The target is a HicB-like antitoxin of toxin-antitoxin system domain-containing protein, possibly a single domain of it.

Target sequence: MEFTAVYIEVPEGFIAFVEELPGVNTQGETLQEARENLQEATAMVLEANRELAEQSLAGKTVVKEQFVPVP

Starting nanobody, numbered sequentially along the chain: QVQLQESGGGLVQAGGSLRLSCAASGSSISIKAMGWYRQAPGKEREFVAGINWDGDTYYADSVKGRFTISRDNAKNTVYLQMNSLKPEDTAVYYCAVLRHWIGGPAFGSTVDVDYWGQGTQVTVSS

This is the structural model for those sequences.
């Protein structure tokens, strides 16, 4: 599964987000800065979502496995 | 490089209102996500309200319905309107530039802040 990065050019630089991750955006004064910030923001939201999911599993008997969606 | 200066703090009676301003200089904040945080004596700094570049907002549960964050990009300024103030709202209030806008329950971590303002004291008396 691959994500689509979007960069909106504006006078102050770029607004950046991933189409698949609504509610997350970042920015940069240059395209390079916006790319770097988007990598960081994406990692942070995925980690935060993982942590919240782990909290909901406390006290439950679970099976976990790696999941790679088939195109 | 952005410098943030808060103003509008002071002493107010419970039930009263205050409007905080955060003037930014050195760089435009028009594409930035911005926030307000507060720190009461002996407590950790906590998130209060955030506003995205596009005007979308997010509030801590403790202030929803009482506080309103807004922005005026032409003045390079962010505001916090605080109504129905309670003694529990007593704190130093900080304006912040958020590094990213990350929606959801984890919103408002202090590790997500790029730049902090100097702070303004709000004291709510009974």
């Amino acid at each position: 599964m691959e994500f689509t990065a979007v960069y909106i050019e504006v006078p102050e630089g770029f607004i950046a987000f991933v189409e698949e991750l609504p509610g997350v955006n970042t920015q940069g004064e240059t395209l390079q800065e916006a790319r770097e910030n988007l990598q960081e923001a994406t990692a942070m939201v995925l980690e935060a979502n993982r942590e919240l999911a782990e909290q909901s599993l406390a006290g439950k008997t679970v099976v976990k496995e790696q999941f790679v969606p088939v195109p | 490089q952005v410098q943030l200066q808060e103003s509008g703090g002071g002493l107010v009676q419970a039930g009263g209102s205050l409007r905080l301003s955060c003037a930014a200089s050195g760089s435009s904040i028009s594409i930035k996500a911005m926030g307000w945080y507060r720190q009461a004596p002996g407590k950790e700094r906590e998130f209060v309200a955030g506003i995205n570049w596009d005007g979308d907002t997010y509030y801590a549960d403790s202030v929803k319905g009482r506080f309103t964050i807004s922005r005026d990009n032409a003045k390079n300024t962010v505001y916090l309107q605080m109504n129905s103030l309670k003694p529990e709202d007593t704190a130093v209030y900080y304006c912040a530039v958020l590094r990213h806008w990350i929606g959801g329950p984890a919103f408002g971590s202090t590790v997500d802040v790029d730049y902090w303002g100097q702070g303004t004291q709000v004291t709510v008396s009974s």

All structures and changes in binding described here are computational predictions rather than experimental observations.

The first mutant, I102V in CDR3, is predicted to diminish binding relative to the starting nanobody, the initial reference. The isoleucine rests against target V24, M44 and V45. Valine, one carbon shorter, no longer reaches M44, which suggests that it underfills this hydrophobic patch. I102 is retained.

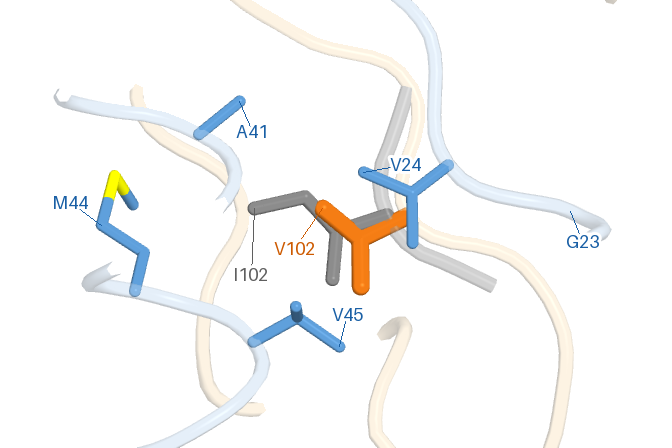
I102V is shown near target V24, M44 and V45, with the old side chain gray, the new one orange and target residues blue. In every panel, a dashed line is a polar contact in that particular model; the discussion ignores those that don't recur across predictions.

With N52T/P105W, predicted affinity falls sharply. In the reference, N52 of CDR2 hydrogen-bonds to target N25, and P105 of CDR3 lies against target L52. The mutant cannot be placed reliably, so its contacts are unknown. Threonine may be too short for the bond, or tryptophan too bulky for the loop.

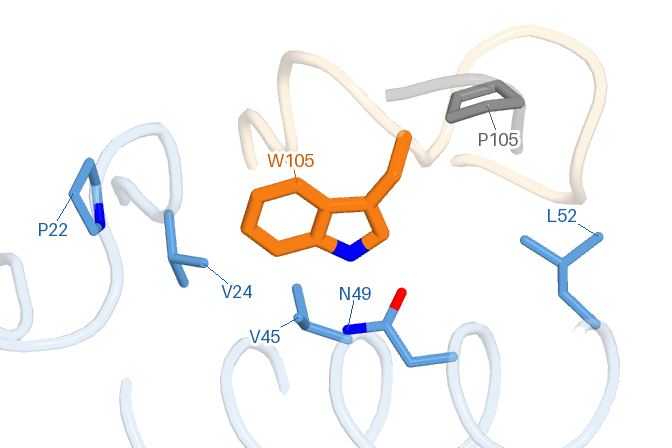
P105W is shown near target V45, N49 and L52.

S30K/L98T/H100N is predicted to be harmful. It replaces S30 of CDR1, which hydrogen-bonds to target E12, and two CDR3 residues: L98, which only grazes target Q27, and H100, which hydrogen-bonds to target T26 and E40 while touching N37 and A41. No dependable complex emerges. Losing the well-connected histidine is a plausible cause, though it is not tested alone.

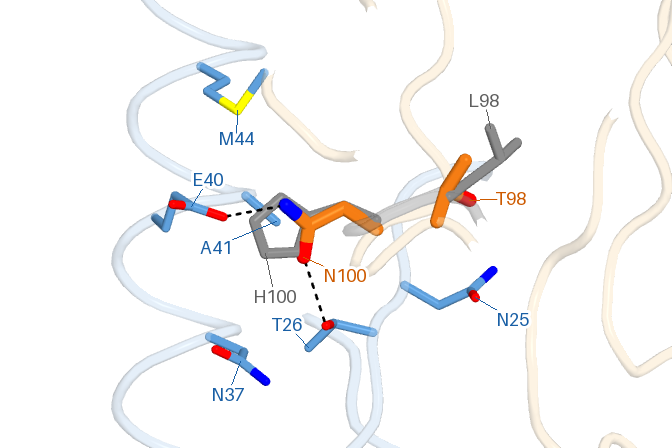
H100N and L98T are shown near target T26, N37, E40 and A41.

S30N/W101D/G103A is predicted to diminish binding greatly. In the reference, W101 and G103 of CDR3 form backbone hydrogen bonds with target N25 and G23, respectively. The mutant's position is uncertain. Exchanging a large ring for a small charged group could unsettle this pairing, but the other mutations may contribute.

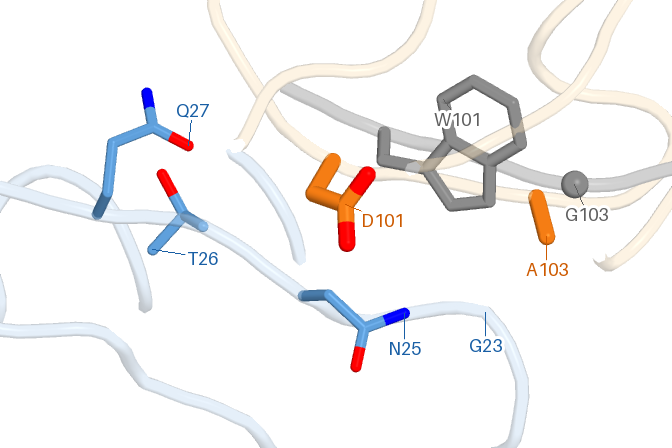
W101D and G103A are shown near target G23 and N25.

Predicted affinity also drops steeply for W53I/P105M, which yields no trustworthy structure. The pair removes the CDR2 ring that covers target I15 and the proline beside target L52. Both replacements are hydrophobic, so shape or loop rigidity may matter more than greasiness alone. The starting sequence remains the reference.

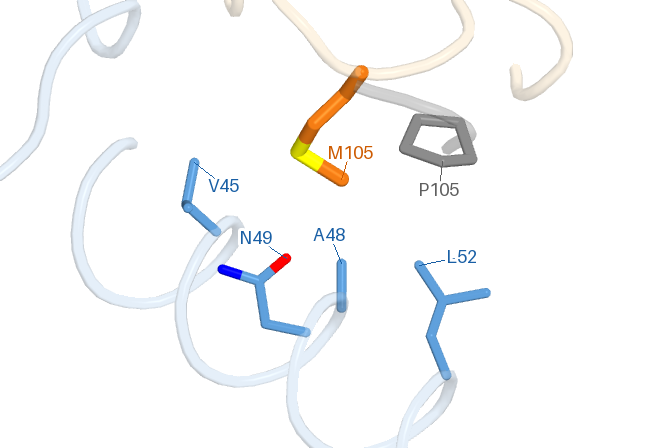
P105M is shown near target A48, N49 and L52.

K32R, in CDR1, is predicted to boost binding and becomes the new reference. Lysine and arginine both lie against target Q27, so the contacts do not explain the gain. The flat guanidinium group may simply fit the glutamine better.

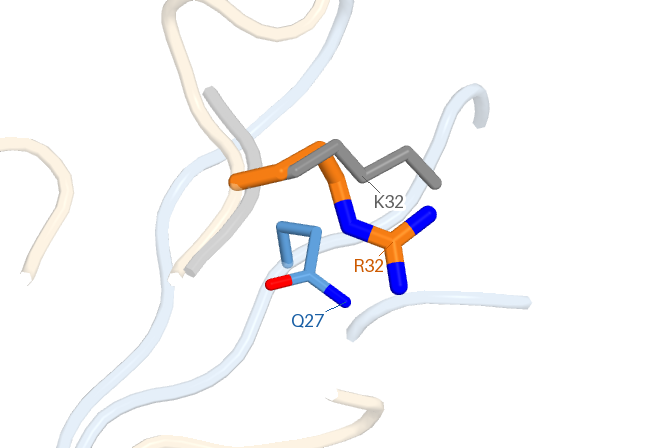
K32R is shown beside target Q27.

For W101G/G103S/A106E, predicted affinity falls. G101 keeps the backbone bond to target N25 but has no ring to lay against it. S103 touches target G23 without the former hydrogen bond, and E106 meets target L52, which alanine only brushed. Binder F107 and V111 gain contact with target A48 and M44, but I102 loses target V24 and M44, and binder N52 loses its bond. The loop appears to settle differently, and the mutations are dropped.

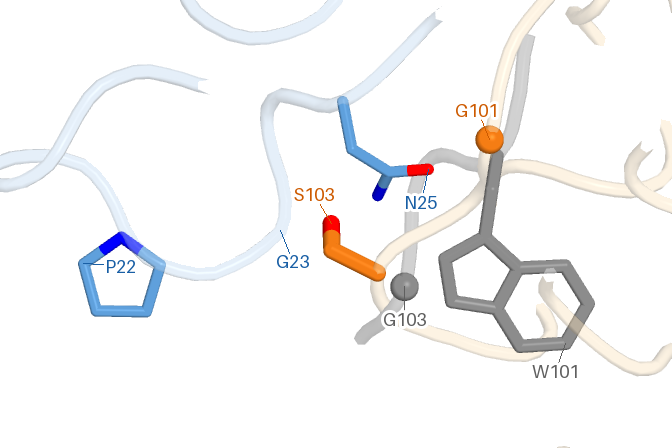
W101G and G103S are shown near target P22, G23 and N25.

N52D/G103W/P105L is predicted to be very harmful. It puts a charge on the binder's partner for target N25, a large ring at the backbone contact with target G23, and leucine in place of the proline at target L52. Crowding at position 103 is conceivable, but the modelled complex is too uncertain to show it.

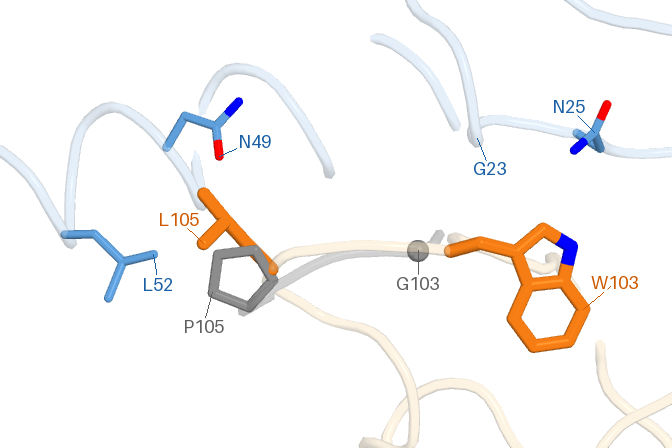
G103W and P105L are shown near target G23, N25 and L52.

W101Y alone lowers predicted affinity. The backbone bond to target N25 survives, but the tyrosine leans on target G23, whereas tryptophan covered N25. The larger indole therefore seems to contribute something beyond the backbone pairing, and W101 stays.

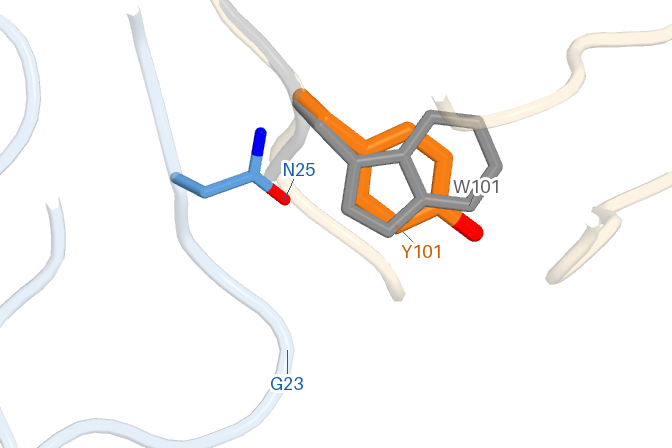
W101Y is shown near target G23 and N25.

G103S by itself is predicted to be harmless, with binding about unchanged. Serine preserves the backbone bond to target G23. Among other shifts, binder W53 gains contact with target N25 and T26, while binder I31, N52 and I102 lose their links to target Q27, N25 and V24, respectively. A small side chain appears tolerable here, but offers no advantage, so the reference keeps glycine.

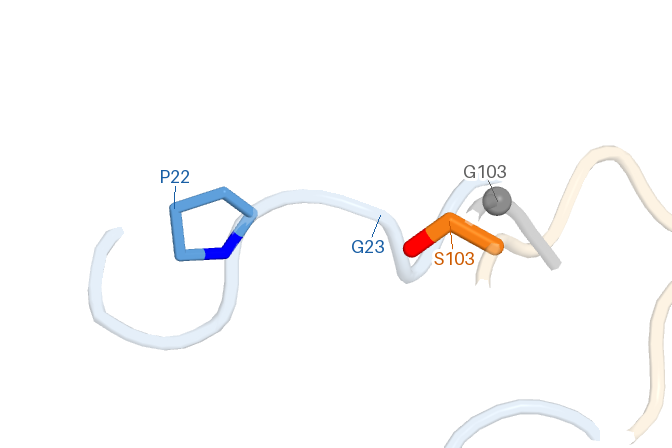
G103S is shown near target P22 and G23.

N52Q/H100F is predicted to diminish binding severely, and no reliable arrangement is found. Glutamine lengthens the side chain that bonded to target N25. Phenylalanine keeps a ring at position 100 but lacks the nitrogens with which histidine can bond to target T26 and E40. Either change could be responsible.

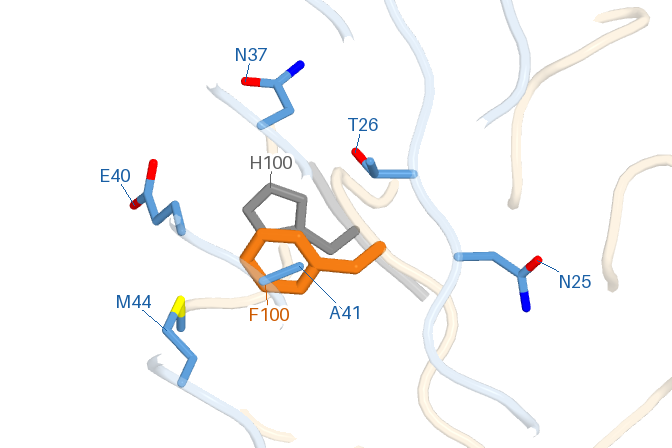
H100F is shown near target T26, N37, E40 and A41.

With I102A, predicted affinity falls a long way, and the nanobody no longer has a well-defined placement. A methyl group presumably cannot cover target V24, M44 and V45. The series from isoleucine through valine to alanine suggests that this position depends on hydrophobic bulk.

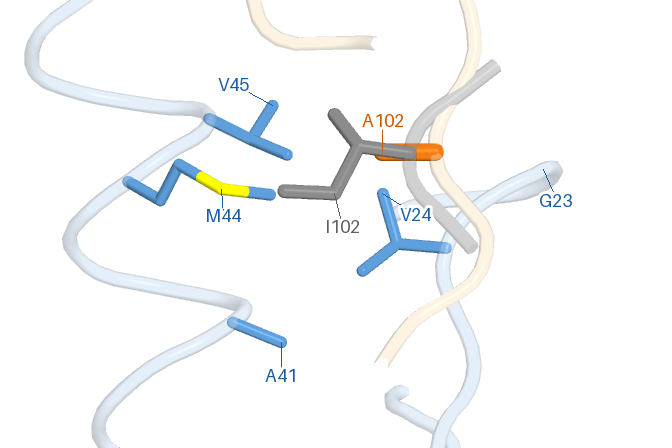
I102A is shown near target V24, M44 and V45.

I31R/W101L is predicted to be strongly harmful. In the reference, I31 of CDR1 nestles among target E12, I15 and Q27, and W101 covers target N25. The mutant gives no credible complex. Arginine may suit the partly hydrophobic site poorly despite the nearby glutamate, and leucine lacks the broad face of tryptophan.

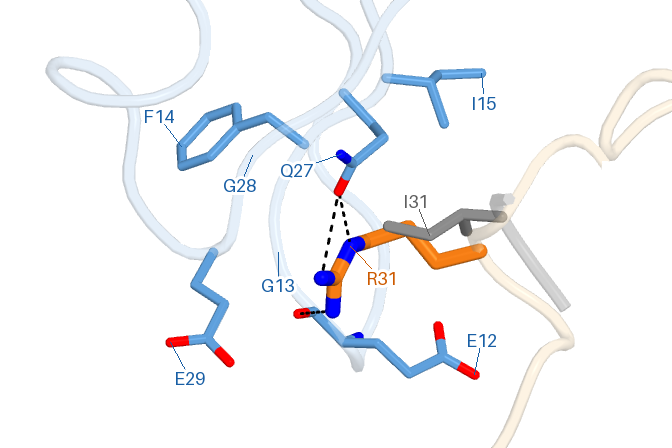
I31R is shown near target E12, I15 and Q27.

S30R/I102F raises predicted affinity and replaces the K32R mutant as the reference. R30 forms a salt bridge with target E12, where serine offered a hydrogen bond. F102 keeps target M44 and V45 and trades V24 for A41, bringing its ring onto the helix. Binder R99 gains contact with target N37 and loses a backbone bond to Q27. Charge pairing and fuller hydrophobic coverage are both plausible benefits, but their shares cannot be separated.

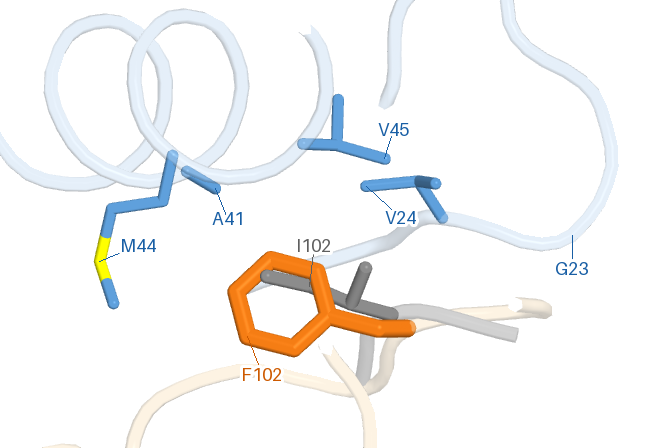
I102F is shown near target V24, A41, M44 and V45.

R30K/F102Y is predicted to diminish binding markedly. Lysine maintains the salt bridge to target E12, and tyrosine keeps the contacts of phenylalanine while adding target V24. Binder R99 reverts from target N37 to Q27. These contacts do not account for so large a loss, although a hydroxyl in a hydrophobic site could be costly.

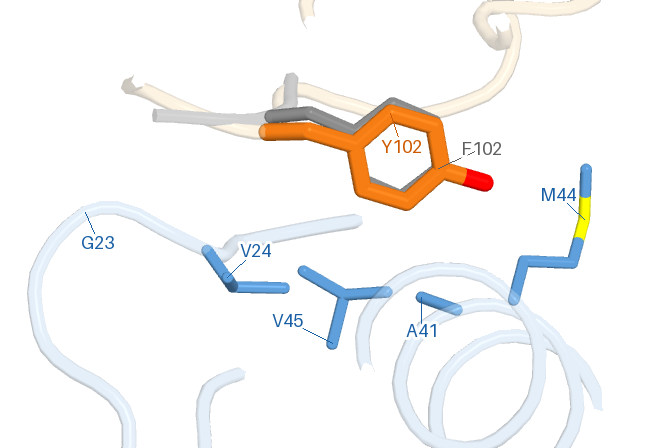
F102Y is shown near target V24, A41, M44 and V45.

Under R32K/W53Y/W101Y, predicted affinity again falls far below the reference. K32 still touches target Q27 and Y53 still touches target I15, while Y101 keeps only its backbone bond to target N25. Earlier single mutations favored arginine at 32 and tryptophan at 101, so both losses probably contribute. The effect of W53Y remains unresolved.

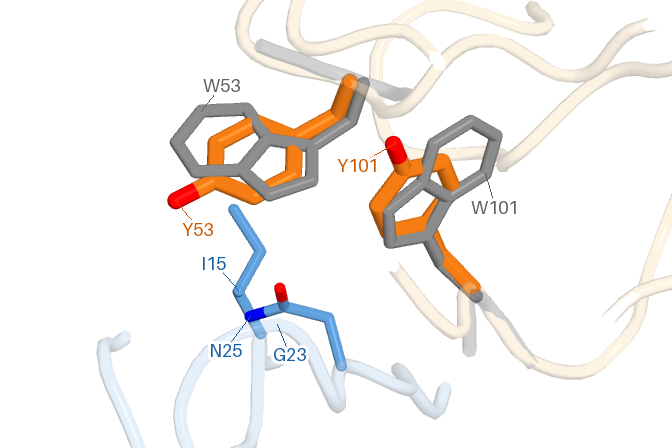
W101Y and W53Y are shown near target I15, G23 and N25.

R32A/F102R is predicted to be highly harmful. It truncates the side chain that meets target Q27 and introduces a charge where phenylalanine faced target A41, M44 and V45. Burying arginine among these nonpolar residues would be unfavorable, though there is no dependable structure to confirm that it happens.

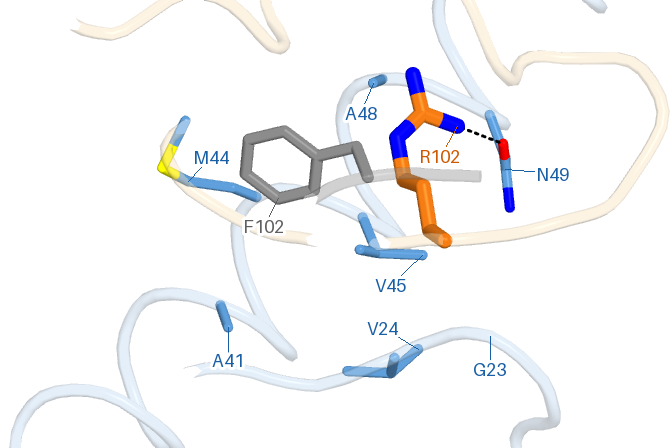
F102R is shown near target A41, M44 and V45.

R30K/R32Y/F102Q brings a large fall in predicted affinity. K30 touches target E12 without a salt bridge, Y32 stays against target Q27, and Q102 only skims target G23, V24 and V45. New contacts from binder R99 to target Q27 and from H100 to target M44 apparently fail to compensate. The result fits a need for a nonpolar residue at 102, without isolating it, and the reference is unchanged.

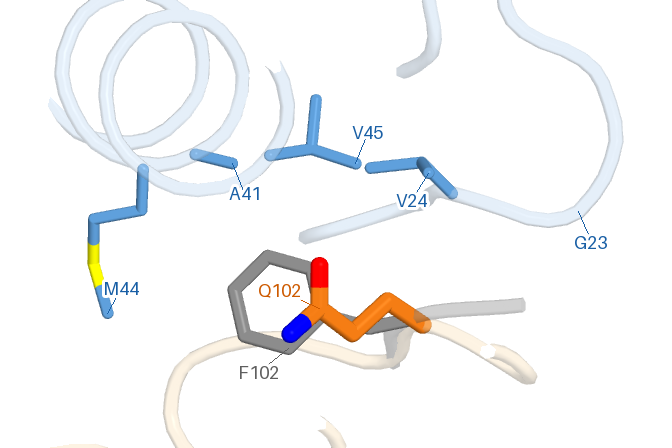
F102Q is shown near target G23, V24, M44 and V45.

M34V/Y58N/A106P is predicted to be helpful and becomes the reference. Position 34 in CDR1 and position 58 in CDR2 make no stable contact with the target before or after mutation. In CDR3, alanine only brushed target M44, V45 and A48, whereas proline sits firmly against them and may also stiffen the loop. This is the most visible explanation, but indirect effects of the other mutations cannot be excluded.

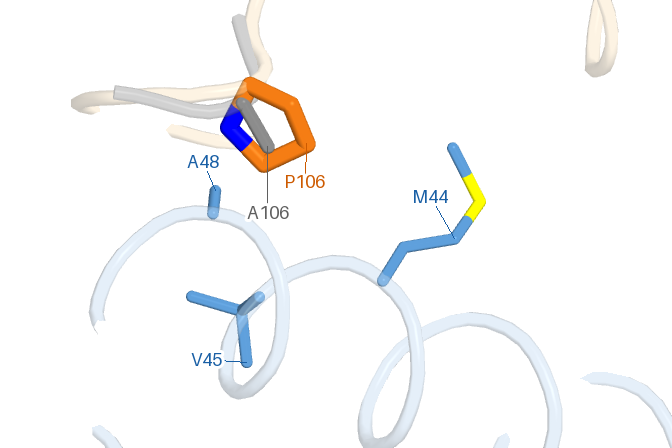
A106P is shown near target M44, V45 and A48.

This mutant is the best overall, carrying S30R/K32R/M34V/Y58N/I102F/A106P. Its interface is modelled with confidence, and its predicted binding is far better than that of the starting nanobody.

Final sequence: QVQLQESGGGLVQAGGSLRLSCAASGSSIRIRAVGWYRQAPGKEREFVAGINWDGDTNYADSVKGRFTISRDNAKNTVYLQMNSLKPEDTAVYYCAVLRHWFGGPPFGSTVDVDYWGQGTQVTVSS

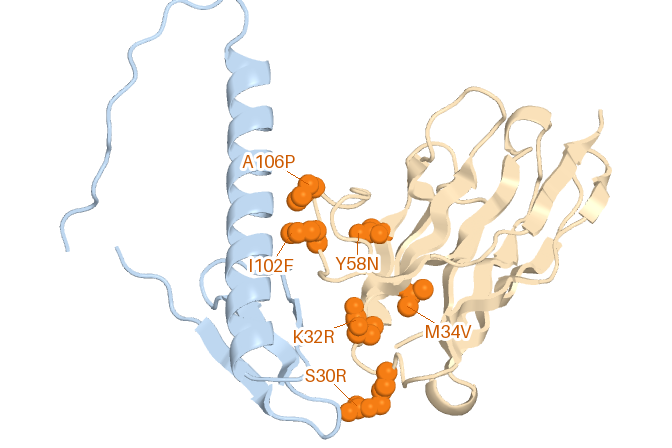
The whole final complex is shown with the target pale blue, the binder pale orange and side chains that differ from the start as orange spheres.

The predictions favor a binder whose CDR3 combines hydrophobic coverage with precise hydrogen bonding. Position 102 calls for a large nonpolar side chain, with phenylalanine spanning target V24, A41, M44 and V45 in the final model. Prolines at 105 and 106 extend this coverage along the helix to target A48 and L52. Beside them, tryptophan at 101 and a small residue at 103 pair with the backbone of target N25 and G23. Histidine at 100 bonds to target T26 and E40, and R99 adds a salt bridge to the same glutamate.

Outside CDR3, the favored residues are arginine at 30 for target E12, arginine at 32 for target Q27, and the hydrophobic I31 and W53 around target I15. The predictions argue most directly against shrinking position 102 or replacing W101 with tyrosine. Polar or charged residues at 102, bulk at 103, and replacement of H100 or P105 also look best avoided, although that evidence comes only from combined mutations.